The target is a putative restriction endonuclease domain-containing protein from Nocardia wallacei, and the sequence used here may be one domain of it. Restriction endonucleases are enzymes that cut DNA. The binder is a minibinder, a small single chain of 92 residues. Both the complexes described here and the verdicts on binding are computed from models, not measured at the bench.

Target sequence: MTVPALHPRPGNLRAVAEEIERATGLRAEILRGTLVMSPPPRGKHVGTVRRLRQQLEPRMPEGLAPYEVSSISMPDDEDDYCTPDLVVLSESWNDDDNWLADPADAELAVEVISNPRSSGPLRHRPGHRLPAAIRRLTIGVVRRG

Starting binder sequence: MPKKKSVNILLHFRYRIKLEDFNKKVLDAILRHPLRILRKALKVFKKFGLVVVRVRETIRIYSVEEDEDEDEDDEDYIIIEFEFYFNLEELE

In silico complex, binder last:
Amino acid sequence: MTVPALHPRPGNLRAVAEEIERATGLRAEILRGTLVMSPPPRGKHVGTVRRLRQQLEPRMPEGLAPYEVSSISMPDDEDDYCTPDLVVLSESWNDDDNWLADPADAELAVEVISNPRSSGPLRHRPGHRLPAAIRRLTIGVVRRG
Amino acid sequence: MPKKKSVNILLHFRYRIKLEDFNKKVLDAILRHPLRILRKALKVFKKFGLVVVRVRETIRIYSVEEDEDEDEDDEDYIIIEFEFYFNLEELE
């Protein structure tokens, strides 16, 4: 049995996003009020993120852990959220029943860039910014492959 | 006076095909896949009372040569990208 969806209010894009993800298999982010849907990443991308997590794990300060594919909300808009490739959060996130982490609890967000030369077709993704309290790291996939 | 609330939704698709595997049959399949997903997305729009006011479609096809630093393989690829930008309004 599926949970019936009611008519969403304009400010609650998350219900729409969730339903499209369920129906299509695409992954959603809400960036500056726009619902952005894209396919899941390729194995090379996921493998790069996995290797990064493995390198970070032994260097984590006590009580923190790196998580792959965890979503964080944005402080400026209650509907906005993004899903960085990797986020450093409290170890308690392991047991949290939520899907959406508080940006105040995020210490680092990492984005892995798969192709730095394909800037043209993706230009309407505005240069988003995580909250100032979250350190950001962008890693190019092209490095050593 | 604004009467309806608007919603923007962007759907992005990216396909990567080895040049040696590229043929008309593969291209036809790739062109059909976004349409199946769009059909599902349109059903969701309708379920939530969202009417499509405008859609902008961008299709880009280009080739990408594999970097020599990677030992995995040295093959050329064709990249096909689709972007569908929907402007929707709430149905009263």

The target's site combines two kinds of surface. One is largely nonpolar: helix residues A15, V16, I20 and A23, with E19 and T24 among them, lie near the exposed strand T34 to S38 and the loop residue L26. The other is polar and rich in positive charge, with R42, K44, R117, R123, R143 and R144 close to N115, S118 and S119.

The starting binder meets this site with two main elements. Its first strand pairs with the target strand through backbone hydrogen bonds from N8, L10 and H12 to the target's L35 and M37, while I9, L11 and F13 supply nonpolar side chains. Its first helix sets I37, K40, V44 and F48 against the target's helix residues and L26, and K47 forms a salt bridge with the target's E19. Elsewhere, the binder's acidic E66 and E72 pair with the target's K44. This design is the first template, and each mutant below is compared with the template of the moment.

The first mutant carries R14->T on the binder's first strand. In the template, R14 only grazes the target's P39 and N115. The predicted effect is neutral, so the template stays as it is. T14 keeps a faint contact with P39, and the pose shifts: Y62 of the binder gains a hydrogen bond to N115, while K40 loses its packing on T24. Gains and losses of this kind may roughly cancel.

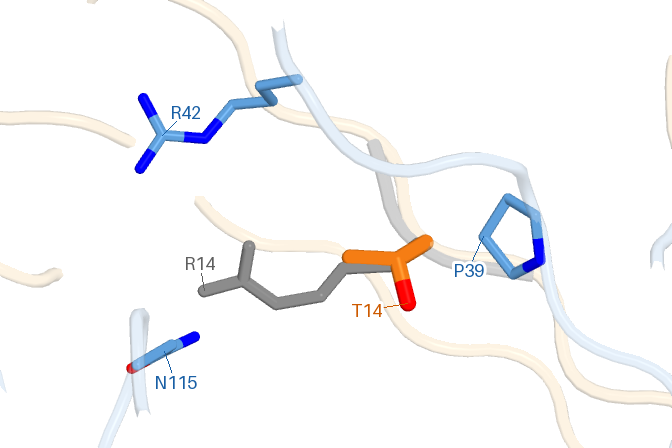
Close-up of R14->T, with the old side chain in gray, the new one in orange and the target's P39, R42 and N115 in blue. Here and below, any dashes link polar atoms that lie close in one sampled model; a bond that most other predictions lack is treated as absent in the text.

The next mutant combines two changes on the binder's first helix, K40->V and F48->L. K40 packs on the target's T24, and F48 packs on A15, V16 and E19. The predicted effect is strongly negative, and the template is kept. The model no longer settles on a trustworthy bound arrangement, so there are no new contacts to interpret. The pair removes a positive charge and an aromatic ring together, and this mutant cannot say which loss matters more.

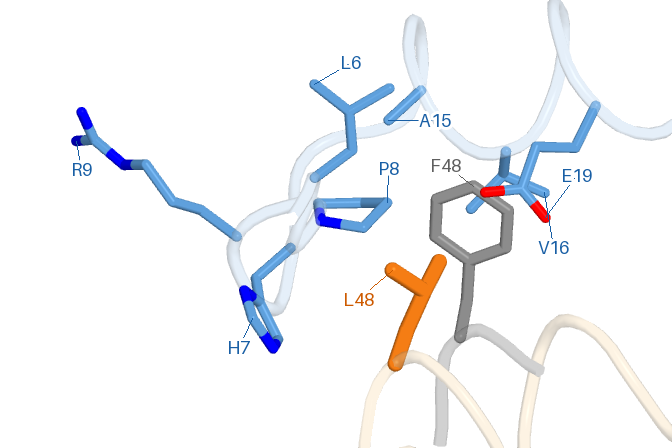
Close-up of F48->L beside the target's A15, V16 and E19, with L6, H7, P8 and R9 also drawn.

R16->Y changes the end of the binder's first strand. R16 sits close to the target's R42 and K44, all three positively charged. Here the predicted effect is positive, and Y16 enters the template. The pose shifts and Y16 packs on R42. A likely reason is that the change removes repulsion between like charges and puts an aromatic ring, which sits well against arginine, in its place.

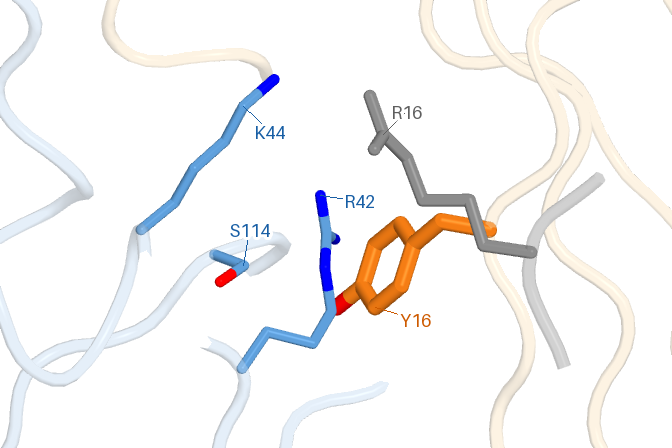
Close-up of R16->Y near the target's R42, K44 and S114.

On the first helix, I37->Y replaces a nonpolar side chain that packs on the target's T24 and L26. The mutant fares far worse: the predicted effect is strongly negative, no reliable pose emerges, and I37 remains in the template. Tyrosine is bulkier than isoleucine and carries a polar hydroxyl, so it may fit poorly where a compact aliphatic side chain was packed.

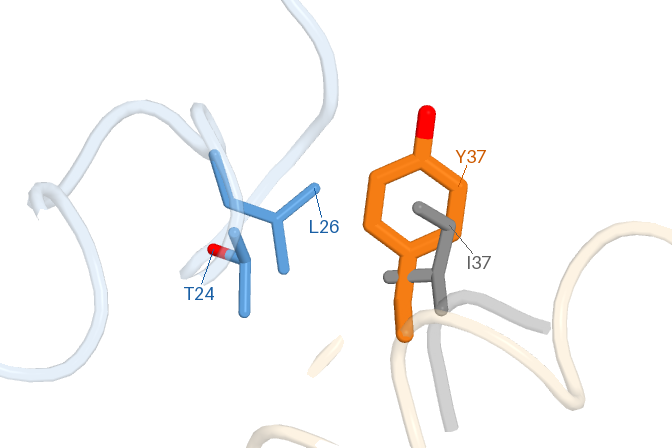
Close-up of I37->Y with the target's T24 and L26.

L11->E tests the middle of the binder's first strand, where L11 packs on the target's L26 and M37. The predicted effect is again strongly negative, and the change is not carried forward. The complex cannot be modeled with confidence. The probable cause is simple: glutamate brings a negative charge to a spot lined by two nonpolar side chains, which offer it nothing in return.

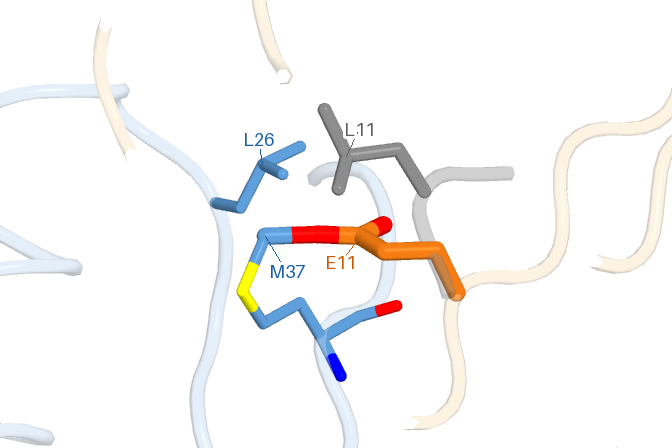
Close-up of L11->E facing the target's L26 and M37.

F48->M returns to the helix position that packs on the target's A15, V16 and E19, this time as a single change. The predicted effect is negative, and F48 stays. Yet M48 keeps all three contacts and adds P8, while L11 elsewhere loses L26. The contact pattern at position 48 therefore does not explain the result. One possibility is that a flexible, unbranched side chain is a weaker substitute for a rigid aromatic ring.

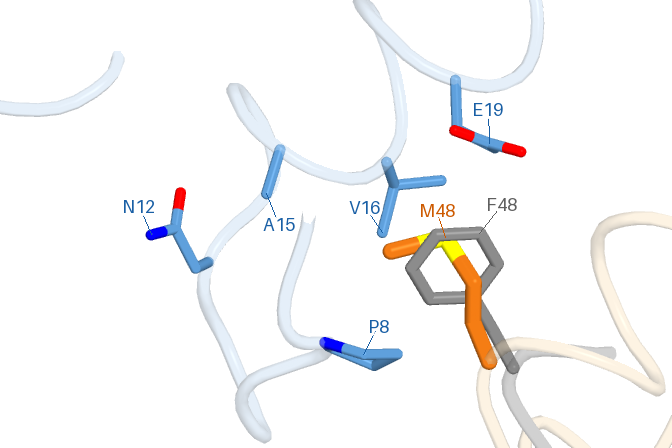
Close-up of F48->M with the target's P8, N12, A15, V16 and E19.

L11->I makes a gentler change at the strand position facing the target's L26 and M37. The predicted effect is neutral, and the template keeps its leucine. I11 still packs on M37 but no longer on L26, and F13 also loses L26, while F45 on the helix gains packing on I20. Because isoleucine is as nonpolar as leucine and similar in size, the site probably tolerates the exchange.

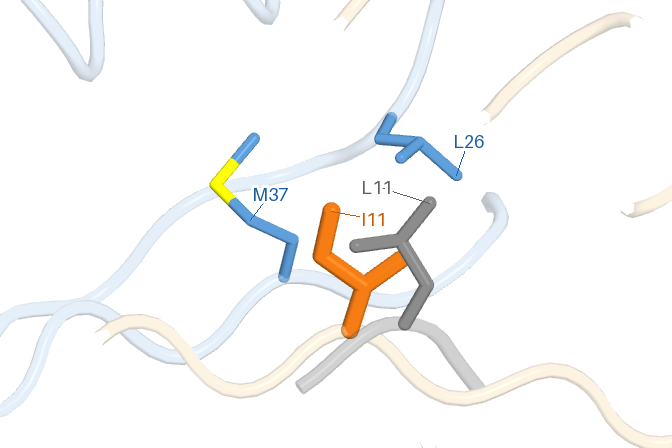
Close-up of L11->I with the target's L26 and M37.

A41->Q enlarges a small residue on the binder's first helix that comes only just within reach of the target's T24. The predicted effect is strongly negative, the modeled pose loses its reliability, and the change is dropped. Glutamine is much longer than alanine and polar as well, so it may simply not fit between the helix and the target.

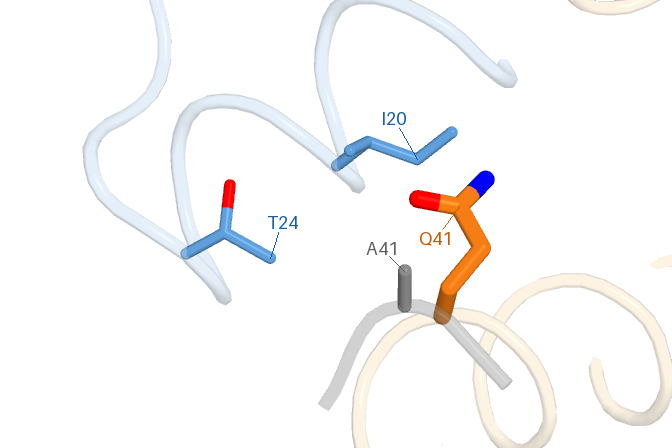
Close-up of A41->Q with the target's I20 and T24.

I9->V trims a residue on the first strand that packs on the target's L35. The predicted effect is negative, and I9 is retained. V9 still packs on L35, so the contact survives in kind. Valine is smaller than isoleucine by one carbon, and the likely cost is a little lost nonpolar contact.

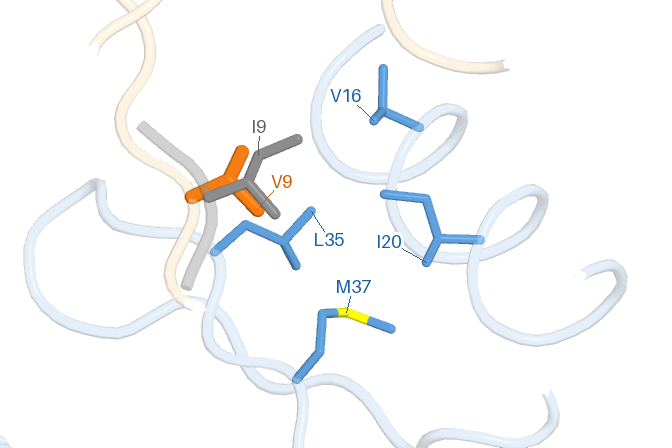
Close-up of I9->V with the target's V16, I20, L35 and M37.

The next mutant joins L10->F on the first strand to D71->N in a loop. L10 pairs with the target's L35 and M37 through its backbone and packs on V36 and L122, whereas D71 has no steady contact with the target. The predicted effect is strongly negative, and neither change is kept. F10 preserves the backbone pairing and the V36 contact but trades L122 for P121. The pose shifts, and Y62 loses its packing on S118. The bulk of phenylalanine may contribute, but the two changes are not separated.

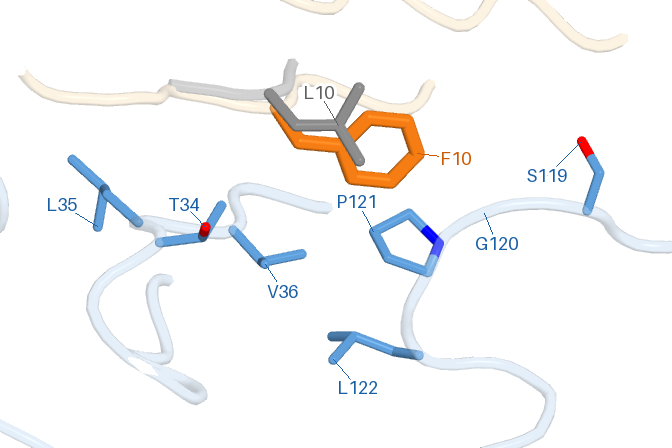
Close-up of L10->F with the target's T34, L35, V36, S119, G120, P121 and L122.

A41->L revisits the small helix residue near the target's T24, now with a nonpolar replacement. The predicted effect is negative, though less severely so than with glutamine, and A41 stays. L41 does gain packing on I20, but the pose shifts and Y62 loses its contact with S118. Since both larger side chains do badly here, size is the likely problem.

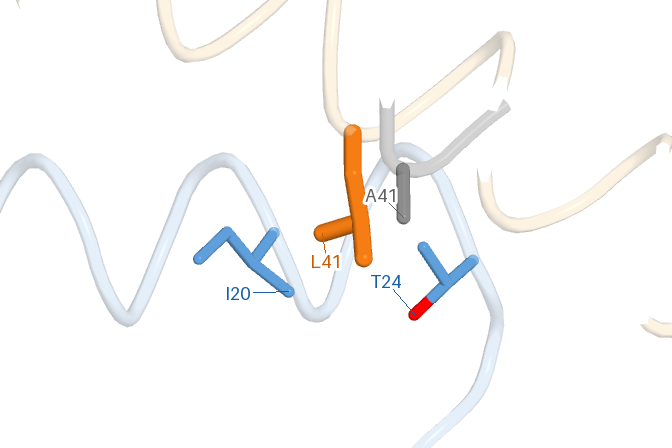
Close-up of A41->L with the target's I20 and T24.

Two changes on the binder's third strand come next, E75->R and N87->Y. E75 lies only at the margin of contact with the target's K44, and N87 touches nothing steadily. The predicted effect is positive, and both changes join the template. Neither new side chain makes a steady contact of its own. Instead, the neighboring Y85 gains a hydrogen bond to T34 and packs on it. The benefit may be indirect, but the contacts do not show how it arises, nor which change deserves the credit.

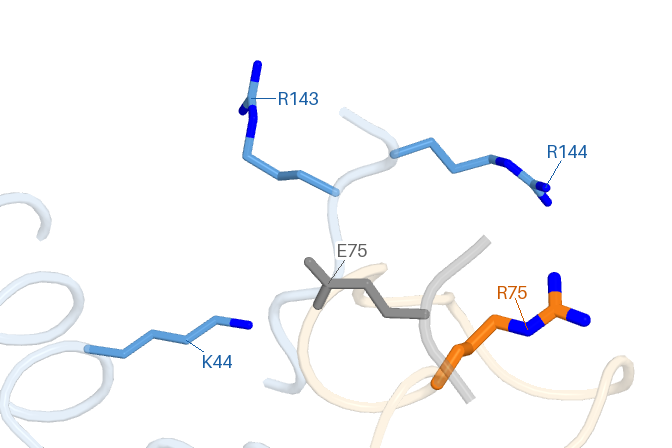
Close-up of E75->R with the target's K44, R143 and R144.

E90->F, near the binder's C-terminal end, replaces a charged residue that has no steady contact with the target. The predicted effect is neutral, and the template is unchanged. F90 also makes no steady contact. As the pose shifts, L50 gains packing on V16 while Y85 loses its hydrogen bond to T34, a mixed exchange that is consistent with little net effect.

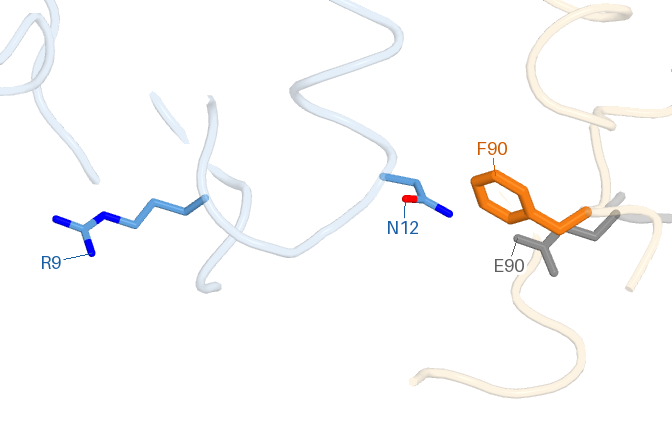
Close-up of E90->F with the target's R9 and N12.

E65->T, on the binder's second strand, removes a side chain that forms a salt bridge with the target's R117. The predicted effect is positive, and T65 is carried forward. T65 itself has only a marginal contact with R143. However, the pose shifts, and two binder arginines find partners: R14 hydrogen-bonds to S118, and R60 hydrogen-bonds to S119 and to the backbone of R117. These new polar contacts may more than repay the lost salt bridge.

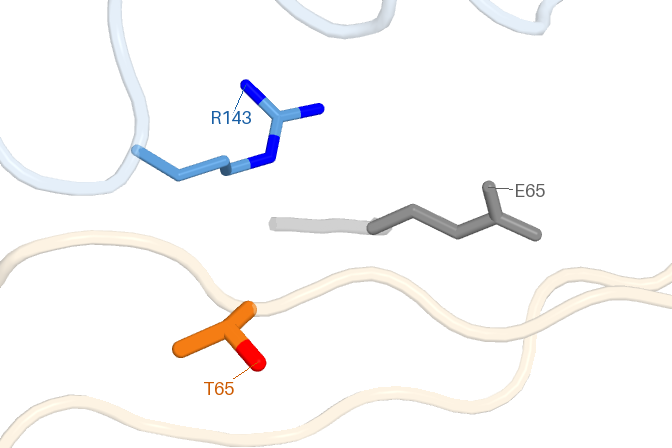
Close-up of E65->T near the target's R143, with the old binder laid onto the new pose.

The next mutant makes two neighboring changes on the first helix, V44->I and F45->L. V44 packs on the target's E19 and I20, and F45 packs on I20. The predicted effect is negative, and the template keeps both original residues. I44 and L45 retain those same contacts, but H12 loses P39 and Y62 loses N115. Losses away from the changed positions may matter, although the pair alone cannot show which change is responsible.

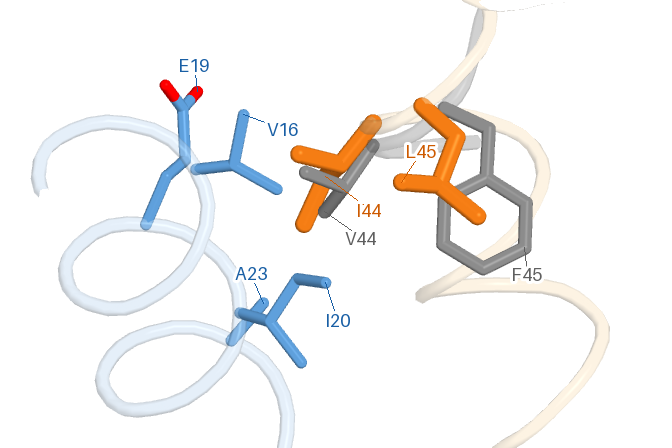
Close-up of V44->I and F45->L with the target's V16, E19, I20 and A23.

F45->L alone leaves V44 in place and replaces the ring that packs on I20. The predicted effect is negative, so F45 remains. This single change is thus enough to do harm, and the previous mutant gives no sign that V44->I repairs it. L45 still packs on I20, and Y16 even gains a hydrogen bond to S114, but L11 loses M37 and H12 loses P39. Leucine probably covers less nonpolar surface than phenylalanine's ring.

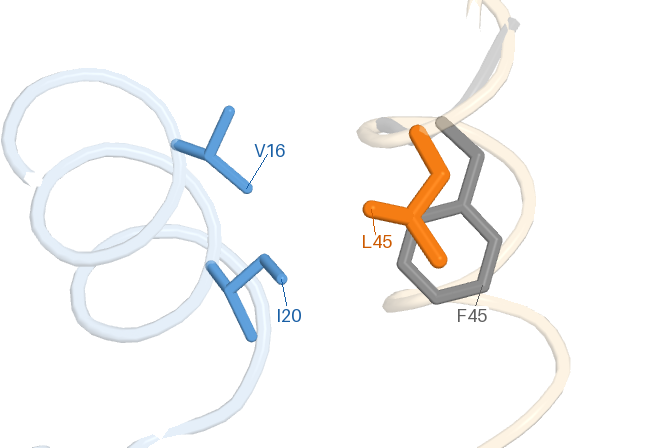
Close-up of F45->L with the target's V16 and I20.

S6->K sits near the start of the binder's first strand, where S6 has no steady contact with the target. The predicted effect is neutral, and the template does not change. K6 makes no steady contact either, so the added positive charge appears to lie too far from the target to matter.

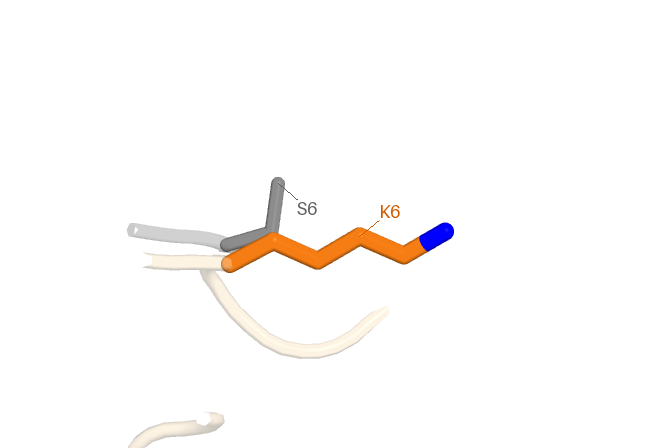
Close-up of S6->K, where no target residue is close enough to be drawn.

F48->H again alters the helix residue packed on the target's A15, V16 and E19. The predicted effect is neutral, and F48 stays in the template. H48 gives up A15 but keeps V16 and E19, and adds a hydrogen bond to E19. Farther away, E66 loses its salt bridge with R143, and Y77 loses its hydrogen bond to K44. Histidine is aromatic, unlike methionine and leucine, which may be why it is better tolerated here.

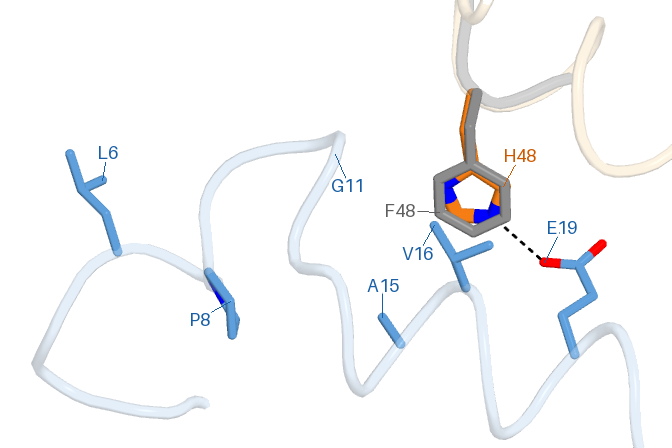
Close-up of F48->H with the target's L6, P8, G11, A15, V16 and E19.

The best design overall is therefore the template reached with E65->T. It carries R16->Y, E75->R, N87->Y and E65->T, and its predicted advantage over the starting binder is large.

Final binder sequence: MPKKKSVNILLHFRYYIKLEDFNKKVLDAILRHPLRILRKALKVFKKFGLVVVRVRETIRIYSVTEDEDEDEDDRDYIIIEFEFYFYLEELE

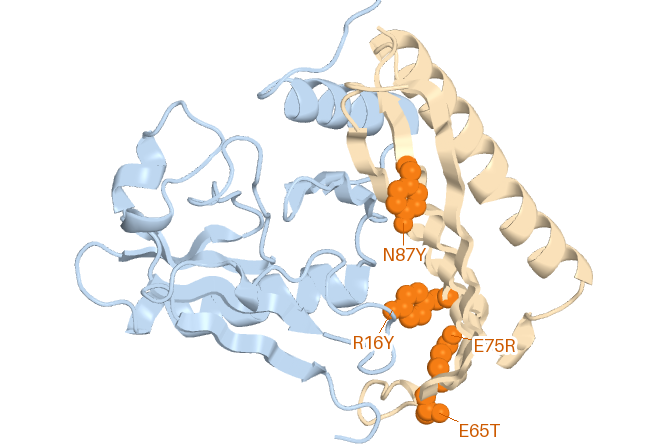
The whole final complex, with the target in pale blue, the binder in pale orange and the side chains that differ from the start as orange spheres.

The predictions favor a binder that treats this target's two surfaces differently. Against the exposed target strand, they favor a pairing strand whose backbone bonds to L35 and M37. Its side chains at 9, 10 and 11 should be nonpolar: isoleucine does better than valine at 9, leucine or isoleucine serves at 11, and a charge at 11 is to be avoided. Phenylalanine at 10 is suspect, though it was tried only alongside D71->N.

Against the target's helix, the predictions favor isoleucine at 37, phenylalanine at 45 and an aromatic ring at 48, with K47 paired to E19. Position 41 should stay small, since both larger residues tried there do worse.

Around the basic patch, positive charge close to R42 and K44 looks unwise, and tyrosine at 16 is preferred to arginine. In the final model, E66, D67 and E68 of the binder answer R42, K44, R143 and R144, although none of these acids was itself varied. Acidic residues are not automatically helpful, however, as the gain from E65->T shows. Near S118 and S119, the binder's R14 and R60 find hydrogen-bonding partners in the final model, so arginine can suit the polar edge of the site even though it does not suit position 16. The gain from E75->R with N87->Y remains a joint one, without a clear explanation in the contacts.